# Fitting a minibinder to a MarR family regulator

The surface this binder covers is formed by helices, with a patch of small and nonpolar side chains beside a run of acidic ones. It belongs to a DNA-binding MarR family transcriptional regulator from Actinomycetes, and the 94-residue minibinder meets it mainly through its own third and fourth helices.

Target sequence: MDSELADLVHRVGRRLKHGYAAGFAPLGLSPGQARALGAIARAGEPLRMVQLADALRIAPRSVTSVIDSLEEAGFVRRDVDPANRRSTLVSLTREGQDAVTEVAEIRRDVATHTFGVLTEEQQGRLADLLRAVDAD

Starting binder: NATRDAIEVAKTIREGPPELEALEEQLALIRRVKRQFSDNESAFFLARFVERHLERAIAAAGRDPAAFREHVELAHAGASALEAVLRQILAEEQ

A model of the two together, with the target as the first chain:
């Protein structure tokens, strides 16, 4: 029983991730790049590289690589931190903001398709159960 | 073969003229592909991506030239990605 539940949750999670990867491909975004864009957008303000690495739970060296690729693609920009000239701030460009909007739409499409076999009431009950597990 | 036909639809959309009548035809075609490949999530979500941007291009036609161009370009990018996935599916069928 418990092993089966964990396996089911894992399989649904993998379905979501596969859908995301497929949907992000036309934007030229890997799942990691899309996560980074989302984190910058959620901050609502320019971020230092260490704040971004912490938000993504990855090594600072790995976040540098992701940000390099996003900057080359034109989705993010780096600026000198006026409070500390040895550090840089990362923020979205206009194109980056448009990409974040599209990423959100893709995530919505994937979620709607994946959970669409359930009624809205069933989805609400599932969400409540998952929140209880996640909060504990 | 349904997969070969879907590849031709993707090519048609990728190469199609940015004209309202052609976009409406492409929309009908991509909706069929979306239904035919509902069990292959990569193909389904890419077809949905193309569908969404064709719908938005049609809505922008004659009203917002910049939005029209952007959505046509996104539909073409989606069609290219869809074609690649469909060719992988075809290879697996053979």

All structures and binding effects here are estimated by computation, and only experiments could confirm them. Each design is built on and compared with the baseline, the best design so far. Replacements are always in the binder.

## 1. F44D

F44, on helix 3, rests against target H113. What happens if it becomes aspartate?

The replacement is predicted to be severely damaging. No reliable binding pose emerges, possibly because a short, charged side chain cannot supply the broad surface that a ring offers the histidine.

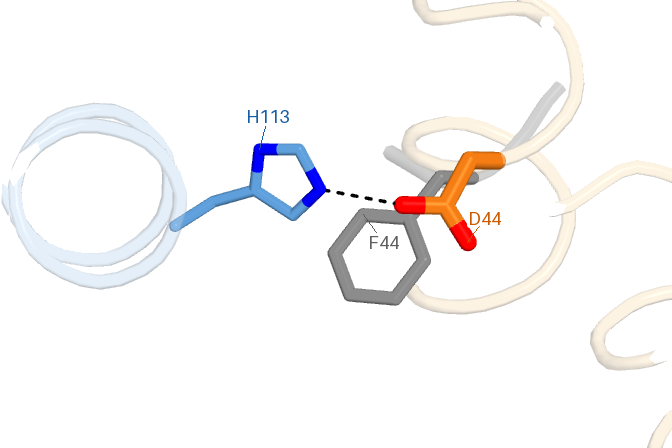
F44D beside target H113, with the old side chain in gray, the new one in orange and the target in blue. The close-ups each come from a single predicted structure, whose polar contacts are dashed; only those that persist from model to model count as bonds in the text.

## 2. L46W

L46, on helix 3, nestles against target A22 and P26. How does tryptophan fare there?

It is expected to reduce affinity sharply, and the binder's placement becomes uncertain. The double ring is probably too bulky for the space that leucine fills.

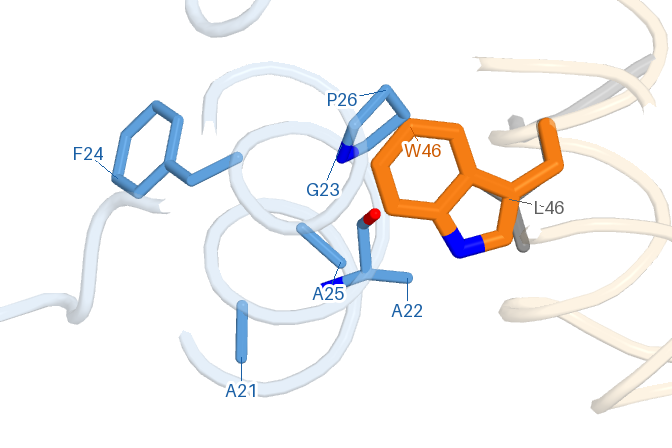
L46W laid onto the baseline's pose, with target residues A21 through P26.

## 3. R52T

R52, on helix 3, forms salt bridges with target E102, E105 and D109 and also lies against E105. What does threonine do in its place?

A large loss of affinity is predicted. T52 makes no lasting contact with the target, which suggests that this baseline relies on arginine's reach and positive charge.

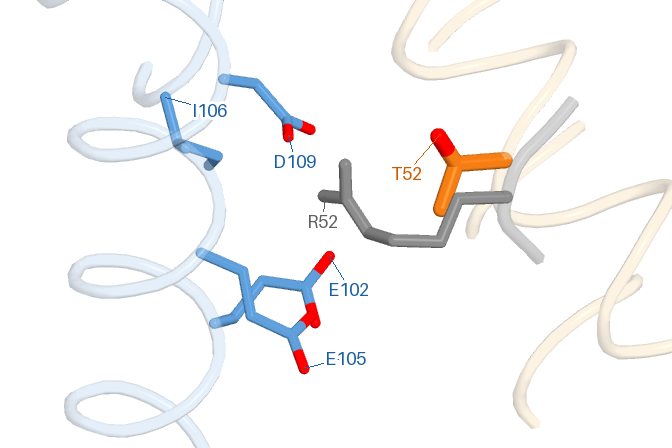
R52T with target E102, E105, I106 and D109.

## 4. F49Y and R52L

F49, on helix 3, sits among target P26, L27, E102 and I106, while R52 pairs with the acidic run. What if they become tyrosine and leucine?

Together they are predicted to be highly damaging, and the complex cannot be modelled with confidence. Burying a hydroxyl or removing a charge could each be costly, but this design cannot separate the two.

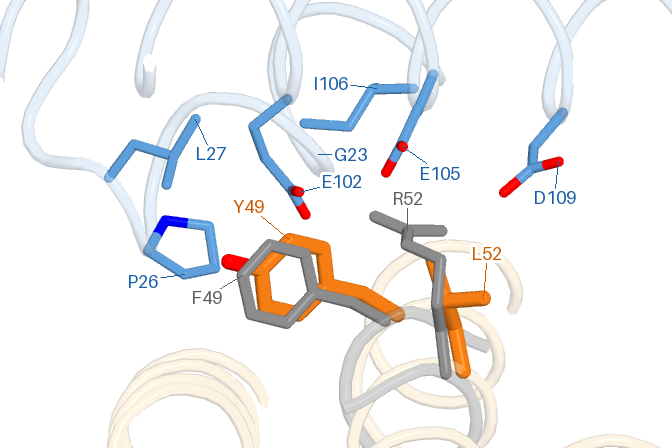
F49Y and R52L with target residues including P26, L27, E102, E105 and D109.

## 5. R48H

R48, on helix 3, lies along target D109 and forms a salt bridge with it. How does histidine compare?

Histidine is predicted to be tolerated, leaving the baseline as it is. H48 still presses against D109 and hydrogen-bonds to it, which may compensate for the salt bridge.

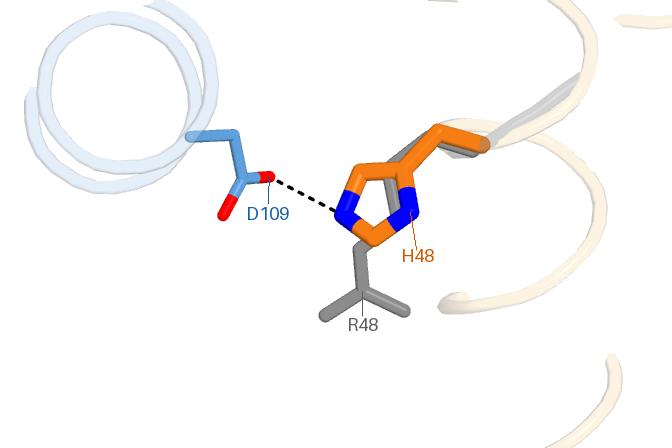
R48H with target D109.

## 6. S38A

S38, in a binder loop, only grazes target H113. What follows from removing its hydroxyl?

Predicted affinity is essentially unchanged, and serine stays. A38 has no persistent target contact, so the hydroxyl probably contributes little.

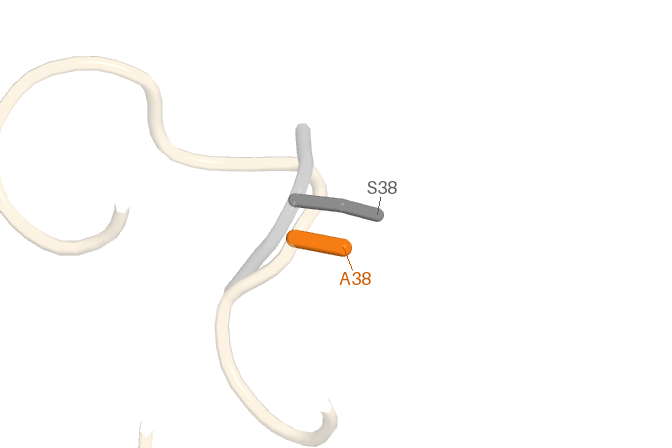
S38A, with no target residue near enough to be drawn.

## 7. E41I and F44Y

On helix 3, E41 forms a salt bridge with target R15, and F44 rests on target H113. What do isoleucine and tyrosine do here?

The pair is expected to enhance affinity and enters the baseline. I41 lies against target R15 and H18, Y44 keeps the H113 contact, and binder F45 now reaches target D109. Nonpolar packing may be worth more than an exposed salt bridge, though this design alone credits neither replacement.

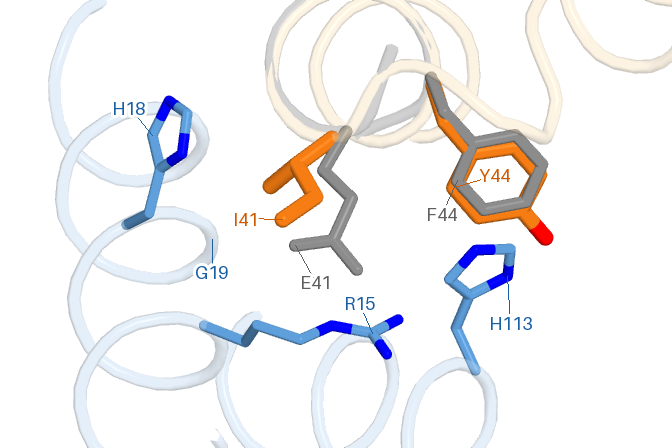
E41I and F44Y with target R15, H18, G19 and H113.

## 8. A81V

A81, on helix 4, just brushes target P26. What is the effect of valine?

Valine is predicted to be advantageous and is carried forward. V81 fits against target A25 and P26, its extra methyl groups apparently filling space that alanine leaves open.

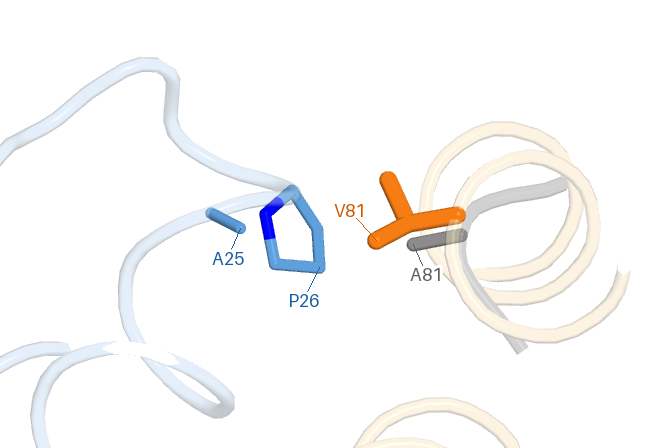
A81V with target A25 and P26.

## 9. F45Y and R52H

F45, on helix 3, contacts target G19, D109, V110 and H113, and R52 bridges to the acidic run. How do tyrosine and histidine perform in their places?

This design is expected to reduce affinity greatly, and it yields no dependable pose. The hydroxyl may crowd a tight site, or histidine may serve the acids poorly; either or both could be responsible.

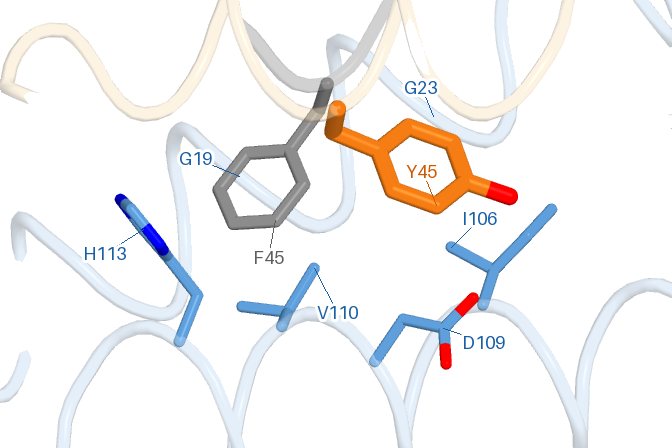
F45Y with target residues including G19, D109, V110 and H113.

## 10. Y44S and A77I

Y44 covers target H113, while A77, on helix 4, lightly touches target P26. What if the first shrinks to serine and the second grows to isoleucine?

The combination is predicted to be very damaging. I77 does settle against P26, but S44 hardly reaches H113, binder F45 loses target D109, and binder V81 loses target A25. Losing the ring is a plausible cause, as with F44D, although I77 may share the blame.

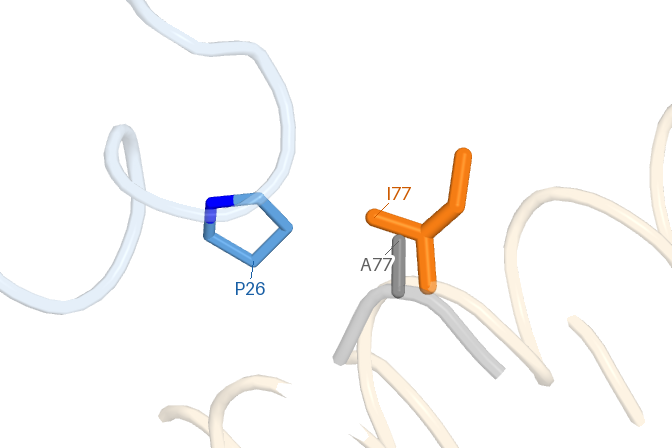
A77I with target P26.

## 11. G78Y

G78, on helix 4, makes only glancing contact with target P26. What does adding a tyrosine side chain do?

Expected affinity falls steeply. Y78 lies against target G23 and P26 and hydrogen-bonds to target E102 and the G23 backbone. However, binder L46 and F49 both lose P26, and F49 trades target L27 for G23. The new ring seems to displace packing that matters more than its own.

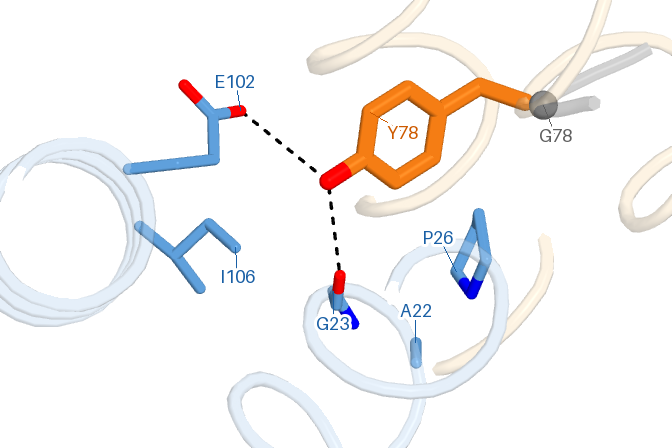
G78Y with target A22, G23, P26, E102 and I106.

## 12. G78N

What if the same glycine, still skimming target P26, becomes asparagine?

This too is predicted to be strongly damaging, with no convincing bound arrangement. Taken with G78Y, it suggests that there is little room for a side chain here.

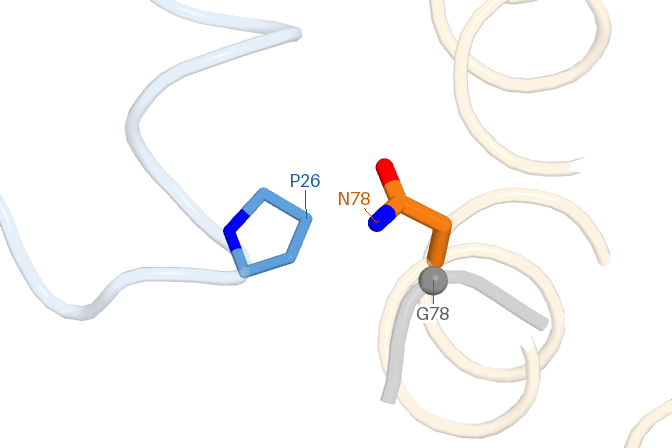
G78N with target P26.

## 13. F45I

F45 remains against target G19, D109, V110 and H113. How does isoleucine compare with its ring?

The replacement is expected to enhance affinity, giving a new baseline. I45 keeps only D109 and V110, but binder I41 gains G19 and H113, and the backbone of binder S38 hydrogen-bonds to H113. Target H18 loses its packing with I41 and a hydrogen bond with binder S42. The smaller side chain probably lets its neighbours settle into a better fit.

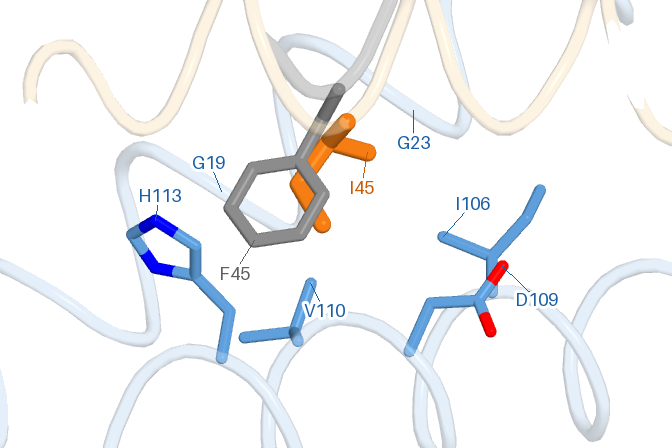
F45I with target residues including G19, D109, V110 and H113.

## 14. T3V

T3, on helix 1, has no regular contact with the target. What does valine change?

It is predicted to be tolerated without benefit and is not kept. V3 also makes no stable contact, which likely explains the indifference.

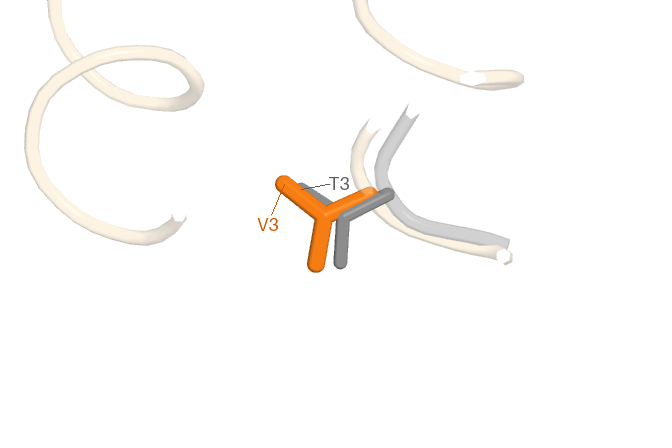
T3V, with no target residue close enough to show.

## 15. Y44F

Y44 lies against target H113. What happens when it returns to phenylalanine?

Affinity is expected to stay about level, and the baseline keeps tyrosine. F44 makes the same contact, so the ring seems to matter more than the hydroxyl. This also points to E41I as the likelier source of the gain in design 7.

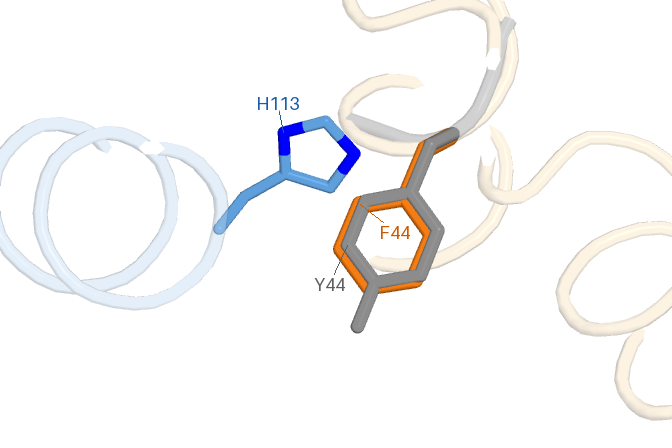
Y44F with target H113.

## 16. L46K and R56G

L46 contacts target A22 and P26, and R56, further along helix 3, forms a salt bridge with target E105. What results from lysine and glycine at these positions?

They are expected to reduce affinity substantially. K46 merely skims target A22 and A25, and G56 holds no target contact. Binder I41 also loses target R15, and binder R52 loses E105. A charge on the nonpolar patch, a missing salt bridge and a helix loosened by glycine could all contribute.

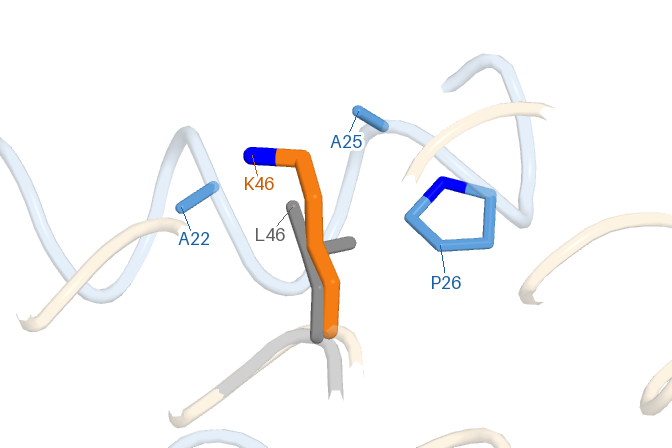
L46K with target A22, A25 and P26.

## 17. R52N

R52 still pairs with target E102, E105 and D109. How does asparagine fare on this baseline?

It is predicted to be tolerated, though arginine is retained. N52 only grazes D109, so the contacts do not explain why it fares so differently from threonine. Perhaps the packing acquired since then makes these salt bridges dispensable.

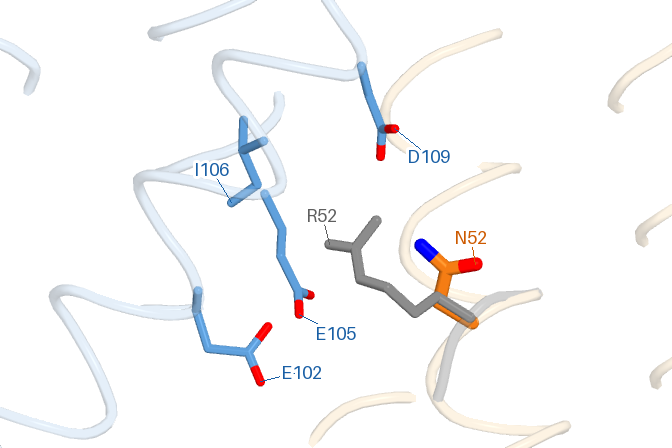
R52N with target E102, E105, I106 and D109.

## 18. I41Y and R52N

I41 sits against target R15, G19 and H113, and R52 faces the acidic run. What if tyrosine at 41 accompanies asparagine at 52?

The pair is predicted to be severely damaging. Y41 keeps R15 and H113, loses G19, and both touches and hydrogen-bonds to target T114, while N52 hydrogen-bonds to target E105. Since R52N alone is neutral, the likely cause is tyrosine's bulk, by itself or combined with the missing arginine.

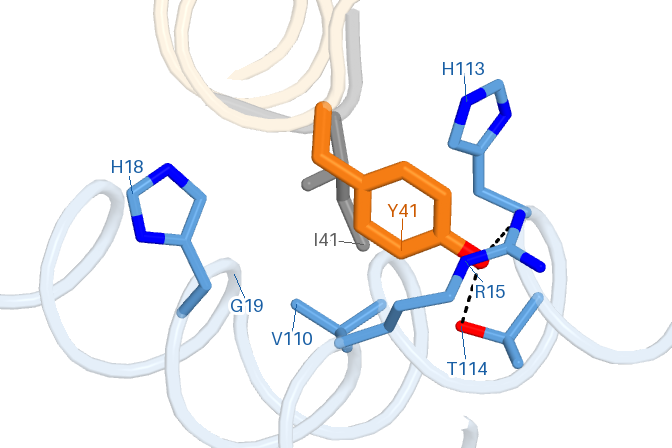
I41Y with target residues including R15, G19, H113 and T114.

## What this target wants from a binder

The best design overall is design 13, which carries E41I, F44Y, F45I and A81V and is predicted to bind far better than the starting binder.

Final sequence: NATRDAIEVAKTIREGPPELEALEEQLALIRRVKRQFSDNISAYILARFVERHLERAIAAAGRDPAAFREHVELAHAGASVLEAVLRQILAEEQ

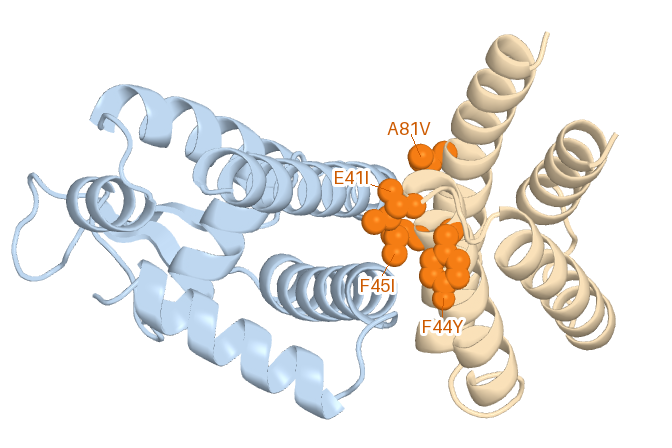
The final complex, with the target in pale blue, the binder in pale orange and side chains that differ from the start as orange spheres.

The predictions favor a closely fitted, largely nonpolar face on binder helix 3. It has isoleucine at 41 against target R15, G19 and H113, an aromatic ring at 44 over H113, and isoleucine at 45 against target D109 and V110. Binder L46 and F49 cover the patch around target P26, supported from helix 4 by A77 and V81, with glycine kept at 78.

Along the target's acidic run, the preferred design has arginines at 48, 52 and 56 and histidine at 53. There is some latitude: histidine at 48 and asparagine at 52 are each predicted to be tolerated on the baseline where they are tried alone, whereas threonine at 52 is not.

The predictions argue against aspartate at 44, tryptophan at 46, and tyrosine or asparagine at 78. Paired replacements also cast doubt on serine at 44, lysine at 46, and tyrosine at 41, 45 or 49. Overall, they favor side chains that fit the available space over larger ones that add contacts while disturbing existing packing.